The starting design is a 93-residue minibinder that lies against a lipocalin-like protein from Nocardia, or possibly one domain of it.

Target: MGQATEPLSQAQARSLDLAGEWYTVVYGEPAAPAAILQVVRGNRHIDVTFPDDHGRPVLTFDFRQIDDDRMFLTTVTRWEYGADSARSMSDADVVDKLSYREDGTVHRDLRDQRTHERTTTDFAEVDVNGNWEPVPVFGDWASIARRDR

Starting binder: DDNDKIVKKLKKKNGDGQIYYFKENGVPDLVIKPPKKLADYLKDEENRYEYIDFLFNLIRAIGSEDYKKIVDLEKLEKKAKKFGMEELLELLR

The predicted pose of the binder on its target:
């Protein structure tokens, strides 16, 4: 038959993209994704989340579309799981969030979820040339879904 | 094989949302559209992270024979109900 291995409706998925509606891409192997993306072109938003070796979400990049050609990486969030038994974001020991602006200012919000302590730090004159990303074409996620930046 | 199993399960059980699986340039992708009520909820950043966390746990659970050791089933069931995706829990059998 072949129907079980074909895309269910690539035209329907492309229609969501053209309409700027929210959709979620499971990038890579569905059983063990390389990343999961939330794509909302109508809100100029794409985020990309990567798993750790246990399949838990460990790193997310939030991108905002600045103009027709470019996304800017505005937020990097990392969850630090202290034990293999930790199962979800609420079980992470630490949430470490970096918020970037185009002018090179960066705000860090470090939360210890065990003690409920919160530390904030501001940086200036940070090189943000690496925060730029081309706006991806539908179905071509490899560049925006790369983990090392 | 395991990818086909997951795609078939997700295709069958996605309430008023839509799940798409396609290959482009030989790279398989799986596309999920959240239910309409959920899409408004997910405009908030923290709500998106909650949904992302749910998706990773759901995928881990569906793809594992020993899922009770790797996911908190009670939390997964609660989130599935919250997101209107509880019928997908039938795939954990």
């Amino acid at each position: 038959m072949g129907q079980a291995t074909e895309p269910l409706s690539q035209a329907q998925a492309r229609s969501l993209d053209l309409a700027g509606e929210w959709y979620t891409v499971v990038y890579g192997e569905p059983a063990a994704p390389a990343a999961i993306l939330q794509v909302v072109r109508g809100n100029r938003h794409i985020d990309v989340t990567f798993p750790d070796d246990h399949g838990r979400p460990v790193l997310t990049f939030d991108f905002r579309q600045i103009d027709d050609d470019r996304m800017f990486l505005t937020t990097v969030t990392r969850w630090e799981y202290g034990a293999d038994s930790a199962r979800s974001m609420s079980d992470a020991d630490v949430v470490d969030k970096l918020s970037y602006r185009e002018d090179g200012t960066v705000h860090r919000d470090l939360r210890d979820q065990r003690t409920h302590e919160r530390t904030t730090t501001d940086f200036a004159e940070v090189d943000v040339n690496g925060n730029w990303e081309p706006v991806p074409v539908f179905g071509d996620w490899a560049s925006i879904a790369r983990r090392d930046r | 094989d395991d990818n086909d199993k997951i795609v078939k399960k997700l295709k069958k059980k996605n309430g008023d949302g839509q799940i798409y699986y396609f290959k482009e340039n030989g790279v398989p992708d799986l596309v999920i559209k959240p239910p309409k009520k959920l899409a408004d909820y997910l405009k908030d950043e923290e709500n998106r992270y909650e949904y992302i966390d749910f998706l990773f746990n759901l995928i881990r659970a569906i793809g594992s024979e020993d899922y009770k050791k790797i996911v908190d089933l009670e939390k997964l069931e609660k989130k599935a109900k919250k997101f209107g995706m509880e019928e997908l829990l039938e795939l954990l059998r």

The binder's second strand pairs with a target strand through backbone hydrogen bonds to Thr24 and Val26. Its first strand rests against the target helix bearing Gln10 and Ala13, and its first helix reaches the target's Pro30 loop. Its third helix stretches across target residues including Ile36, Trp79 and Met89. All structures and shifts in binding here come from computation, not measurement. Each round alters the parent sequence, meaning the best design so far.

The first round makes Asn3Asp in the binder's first helix, and predicted affinity is about the same. Asn3 touches the target's Pro30 and hydrogen-bonds to its Ala31 backbone. Aspartate keeps the former, loses the latter and sits near the like-charged Glu29, apparently at little cost. The parent sequence stays.

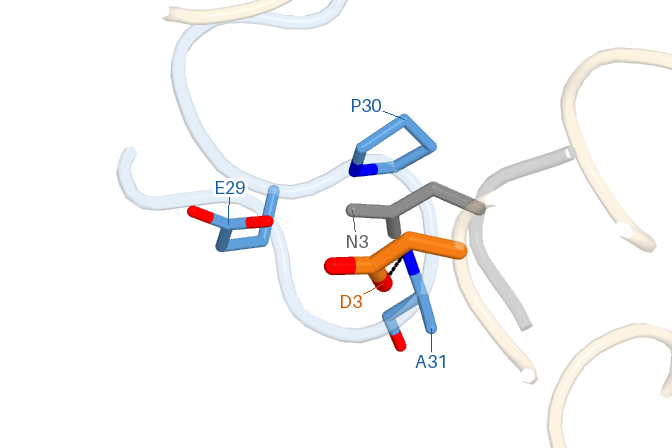
Asn3Asp near the target's Glu29, Pro30 and Ala31, with the old side chain gray, the new one orange and target residues blue. Dashes in these pictures mark polar contacts in a single prediction; the text follows the consensus of the predictions, so the two can differ.

Ile32Leu/Ile52Val, in the second strand and third helix, also leaves predicted affinity level and is set aside. The binder shifts, and position 32 trades its backbone bond to the target's Thr24 for contact with Ile36. The shorter Val52 loses hold of the target's Gln38 and Thr49.

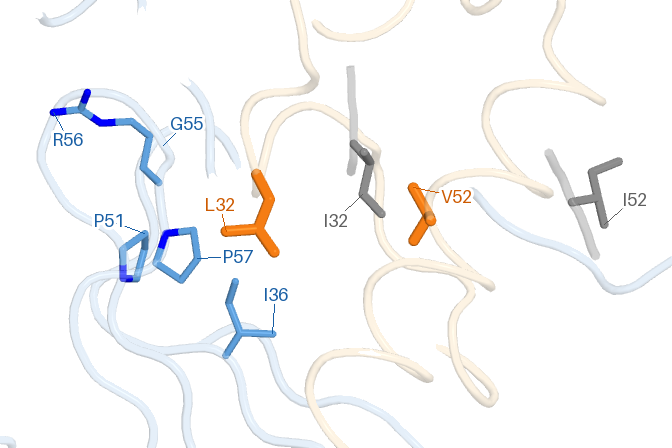
Ile32Leu/Ile52Val near the target's Ile36, Pro51 and Pro57, with the old binder laid onto the new pose.

With Ile59Ala in the third helix, predicted affinity is higher. Isoleucine touches the target's Val26, Ala31 and Pro33, while alanine reaches only Val26. The binder resettles, bringing its Tyr21 against the target's Ser9, Gln10 and Ala13 as its first helix leaves Pro30. Removing bulk may allow a better overall fit, and this becomes the parent sequence.

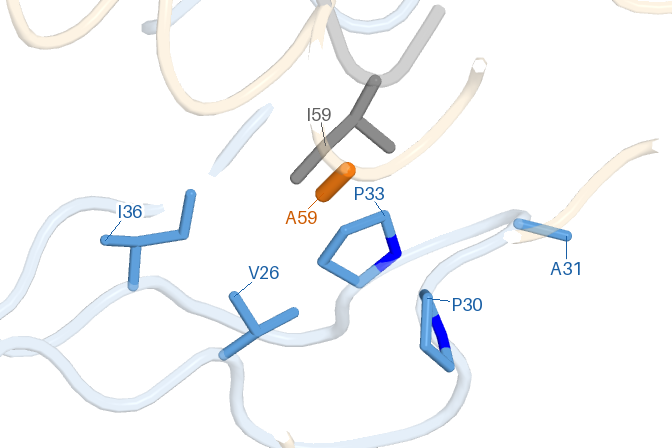
Ile59Ala beside the target's Val26, Ala31 and Pro33.

Tyr20Phe removes a hydroxyl from the first strand, and predicted affinity is lower. Tyrosine only grazes the target's Leu8 and Ser9, whereas phenylalanine lies against Gln12, Ala13 and Leu16. That looks favorable, but the binder moves and its Tyr21 loses the target's Ala13. The contacts give no clear explanation, and the change is dropped.

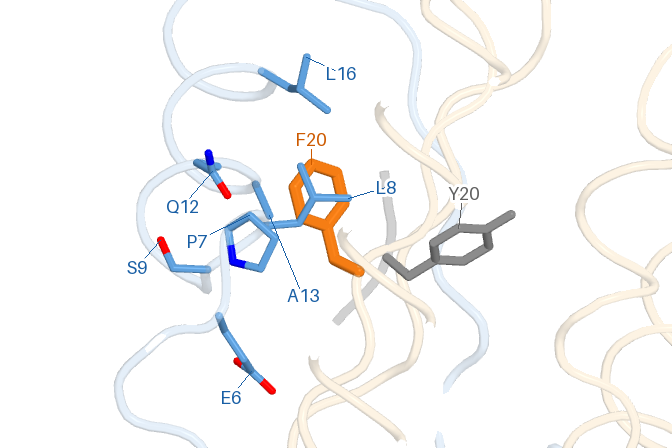
Tyr20Phe among the target's Leu8, Ser9, Gln12, Ala13 and Leu16.

Next, Tyr20Phe/Asp29Ile alters both strands and gives higher predicted affinity. Phe20 meets the target's Ser9, Gln12 and Ala13. Position 29 gives up the target's Tyr27 and a hydrogen bond to the Gly28 backbone, and instead touches Trp141, a natural partner for a hydrophobic side chain. In the shifted pose, the binder's Phe22 and Glu24 engage the target's Gln10 as Tyr21 withdraws. Since Phe20 alone fared worse, Ile29 makes the difference in this pairing, though it is never tried alone. Both enter the parent sequence.

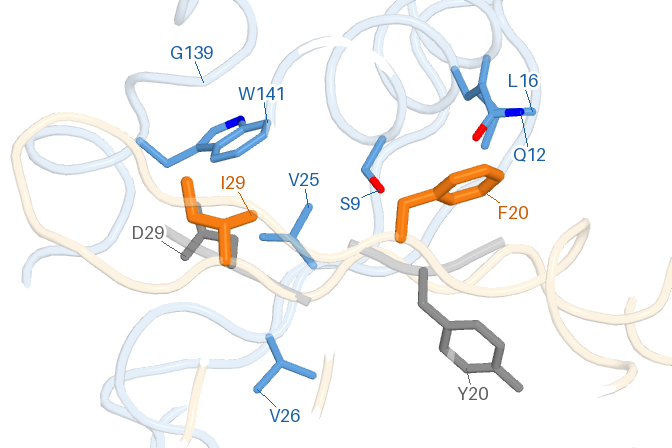
Tyr20Phe/Asp29Ile with the target's Ser9, Gln12, Leu16 and Trp141.

For Val31Arg/Glu45Gln, predicted affinity is lower. On the second strand, valine touches the target's Ala13 and Tyr23, but the long, charged arginine keeps only Tyr23. On the third helix, glutamine replaces salt bridges to the target's Lys97 and Arg111 with hydrogen bonds to Asp62 and Lys97. The binder also shifts. Either change could be responsible, and neither is kept.

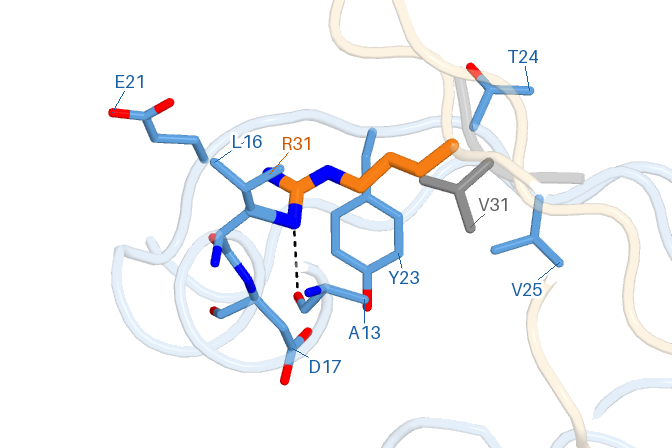
Val31Arg near the target's Ala13 and Tyr23.

Leu38Phe/Tyr49Lys, in the second and third helices, lowers predicted affinity too. Phe38 fails to keep leucine's contact with the target's Trp22. Tyr49 lies against the target's Trp79 and Met89, while lysine holds only Trp79. Lost hydrophobic contact at either site may be the cause, and the pair is discarded.

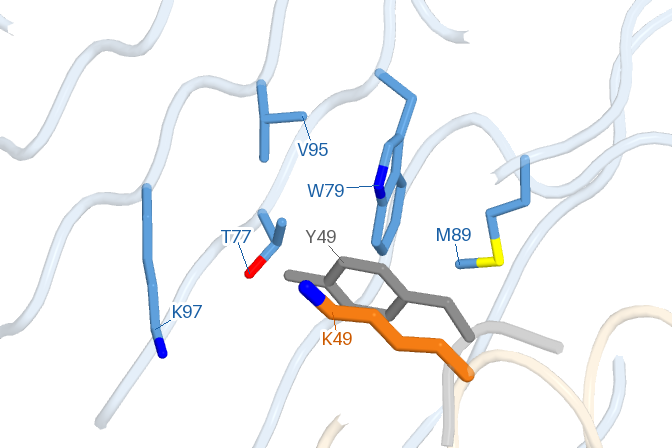
Tyr49Lys beside the target's Trp79 and Met89.

Tyr51Phe/Ser64Glu makes little difference to predicted affinity, so the parent sequence stands. In the third helix, Phe51 settles against the target's Thr24, which tyrosine only skims. In a binder loop, Ser64 brushes the target's Ala31, and glutamate finds no lasting partner.

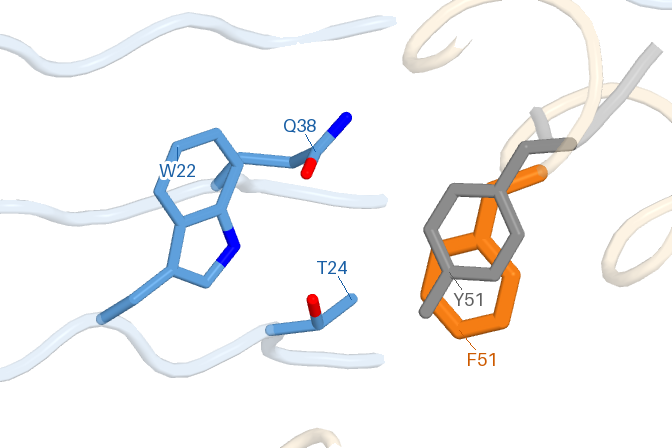
Tyr51Phe near the target's Trp22, Thr24 and Gln38.

After Pro28Tyr in the second strand, predicted affinity is much lower. Proline sits against the target's Gly28 and Glu29. Tyrosine preserves the backbone bond to Gly28 but lies against Glu29 and Pro30, and the binder moves. The large ring may be hard to accommodate beside this loop, and it is not retained.

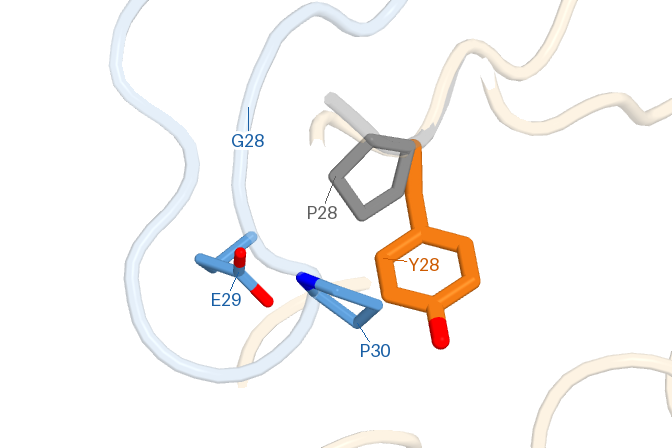
Pro28Tyr at the target's Gly28, Glu29 and Pro30.

Ile6Val shortens a side chain in the first helix, with predicted affinity essentially unchanged. Isoleucine's contact with the target's Pro30 disappears, suggesting that it contributes little. The parent sequence keeps Ile6.

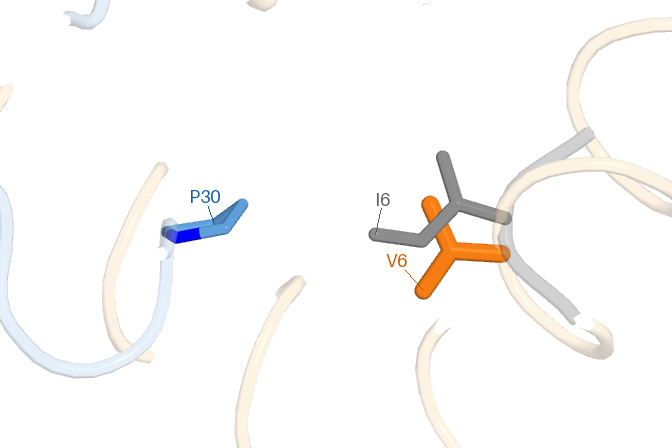
Ile6Val near the target's Pro30.

Predicted affinity holds steady with Asp53Val in the third helix. Aspartate touches the target's Met89, and valine touches Pro57 instead. The exchange seems roughly even and is not carried forward.

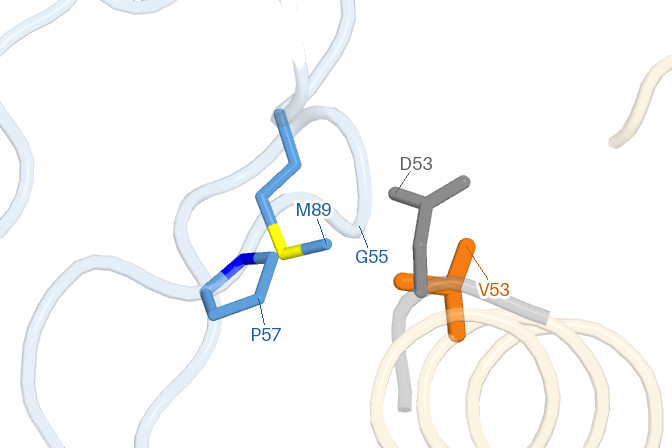
Asp53Val near the target's Pro57 and Met89.

Ile6Leu returns to the first helix, and predicted affinity stays about level. Leucine makes only a glancing contact with the target's Pro30. As with valine, loosening this contact seems harmless, and isoleucine remains.

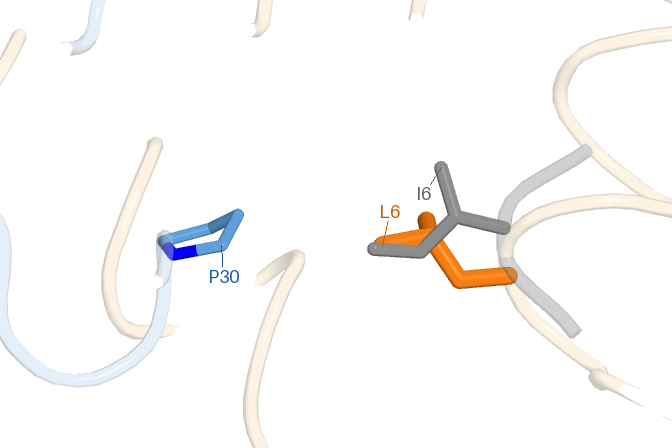
Ile6Leu beside the target's Pro30.

Lys23His/Leu55Phe brings no clear movement in predicted affinity. On the first strand, position 23 goes from grazing the target's Glu6 to grazing Gln10. On the third helix, Phe55 keeps leucine's contact with the target's Ile36 and adds Thr24. The extra contact gives the pair no advantage, and it is left out.

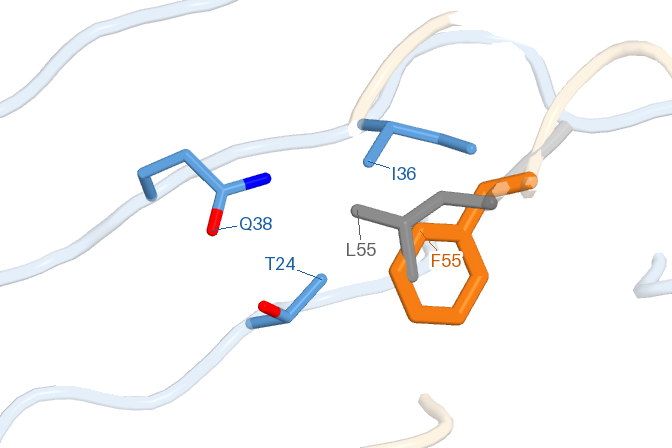
Leu55Phe with the target's Thr24, Ile36 and Gln38.

When Phe22Leu is made in the first strand, predicted affinity is lower. Phenylalanine spans the target's Glu6, Gln10 and Phe138. Leucine misses Glu6, and the binder's nearby Glu24 loses its hydrogen bond to the target's Gln10. A broad, flat ring probably fills this site better, so Phe22 stays.

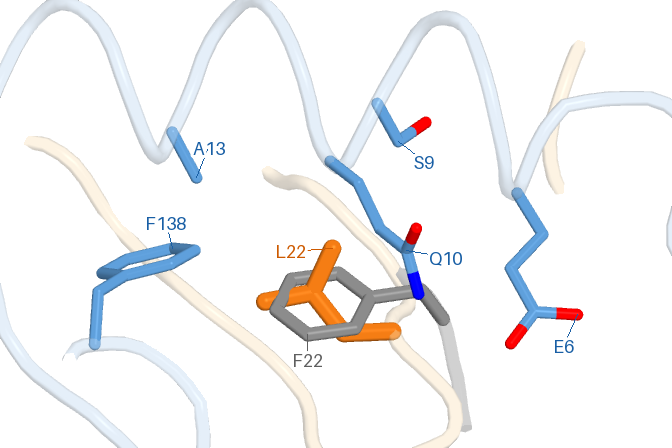
Phe22Leu among the target's Glu6, Gln10 and Phe138.

Phe22Met, at the same site, also yields lower predicted affinity and is dropped. The flexible methionine reaches only the target's Phe138. The binder shifts, its Phe20 leaves the target's Gln12 and Ala13, and its Glu24 again loses the bond to Gln10. Being hydrophobic appears insufficient here, and the ring may help position its neighbors.

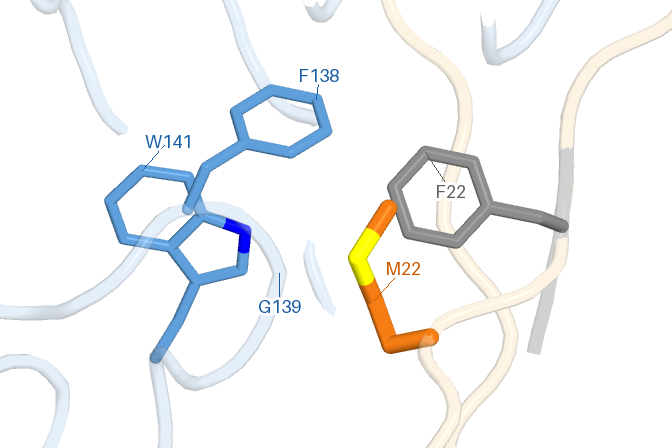
Phe22Met near the target's Phe138, Gly139 and Trp141, with the old binder laid onto the new pose.

Leu30Ala trims the second strand and leaves predicted affinity much as it was. The side-chain contact with the target's Val26 goes, but the backbone hydrogen bond survives, which may be what matters here. The parent sequence is unchanged.

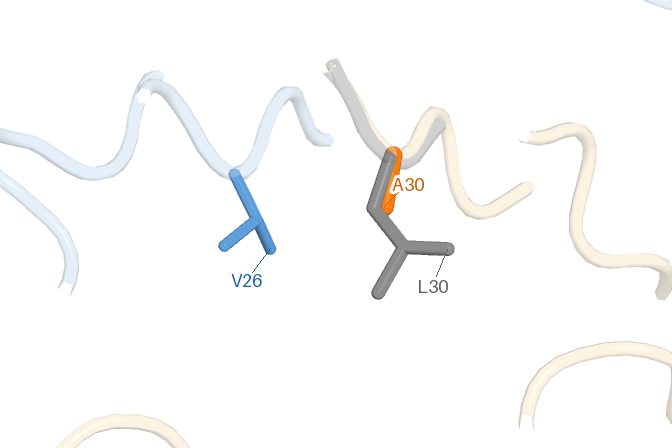
Leu30Ala beside the target's Val26.

With Lys33Gln, further along that strand, predicted affinity is again similar. Glutamine keeps contact with the target's Leu16 but cannot form lysine's salt bridge to Glu21. The bridge seems dispensable, although Lys33 stays in place.

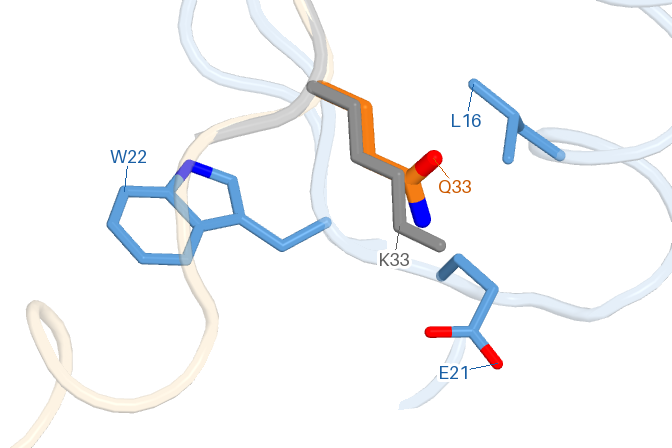
Lys33Gln near the target's Leu16 and Glu21.

Pro28Asp revisits the second strand, and predicted affinity is higher. Aspartate keeps proline's contact and backbone bond with the target's Gly28, while sitting near the like-charged Glu29. Elsewhere, the binder's Phe20 gains the target's Leu16 and its Tyr21 backbone bonds to Ser9, but both also happen in rounds with no benefit. Aspartate's compactness may explain why it fits better than tyrosine, yet the contacts do not explain its advantage over proline. The change is kept.

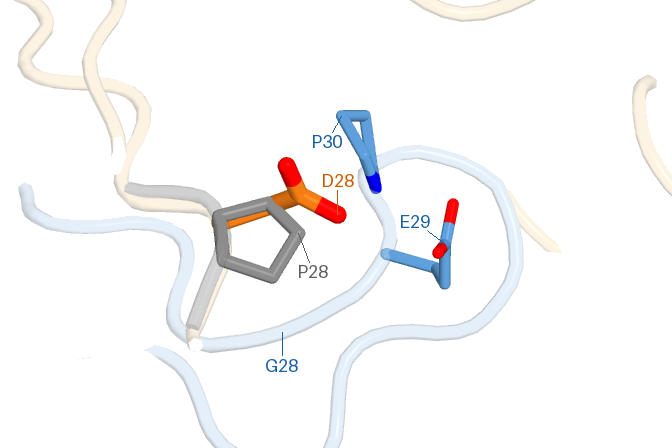
Pro28Asp at the target's Gly28, Glu29 and Pro30.

The best design overall carries Tyr20Phe/Pro28Asp/Asp29Ile/Ile59Ala. Its predicted affinity is much higher than that of the starting design, and its interface is modelled with confidence.

Final binder: DDNDKIVKKLKKKNGDGQIFYFKENGVDILVIKPPKKLADYLKDEENRYEYIDFLFNLARAIGSEDYKKIVDLEKLEKKAKKFGMEELLELLR

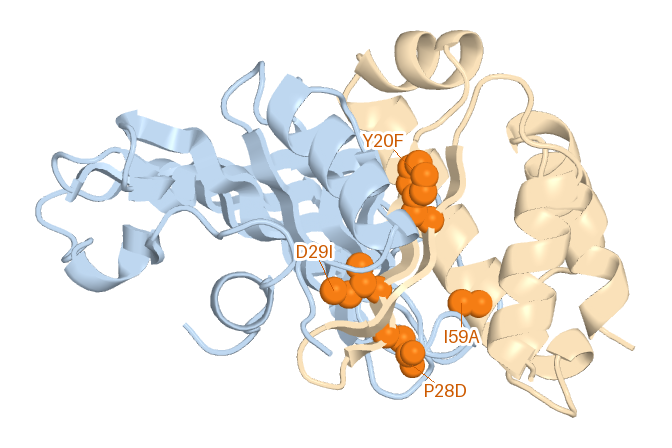
The whole final complex, with the target pale blue, the binder pale orange and side chains that differ from the start as orange spheres.

For this target, the predictions favor a binder strand whose backbone at positions 28, 30 and 32 pairs with the target's Gly28, Val26 and Thr24. They favor aspartate at binder position 28, the aromatic Phe22 against the target's Gln10 and Phe138, and a small alanine at 59 near its Ala31 and Pro33. Phe20 along the target helix is favored together with the hydrophobic Ile29, although Ile29 has no steady target contact in the final model.

The binder's third helix supplies the other broad contact surface, including the untested Phe56 against the target's Ile36, Pro51 and Pro57. Val31, Leu38, Glu45 and Tyr49 are reasonable binder residues to keep, with the caveat that they were changed only in pairs. Binder positions 3, 6, 30, 33 and 53 tolerate the side chains tried. The predictions argue against a bulky ring at 28, leucine or methionine at 22, and Phe20 without its partner change at 29.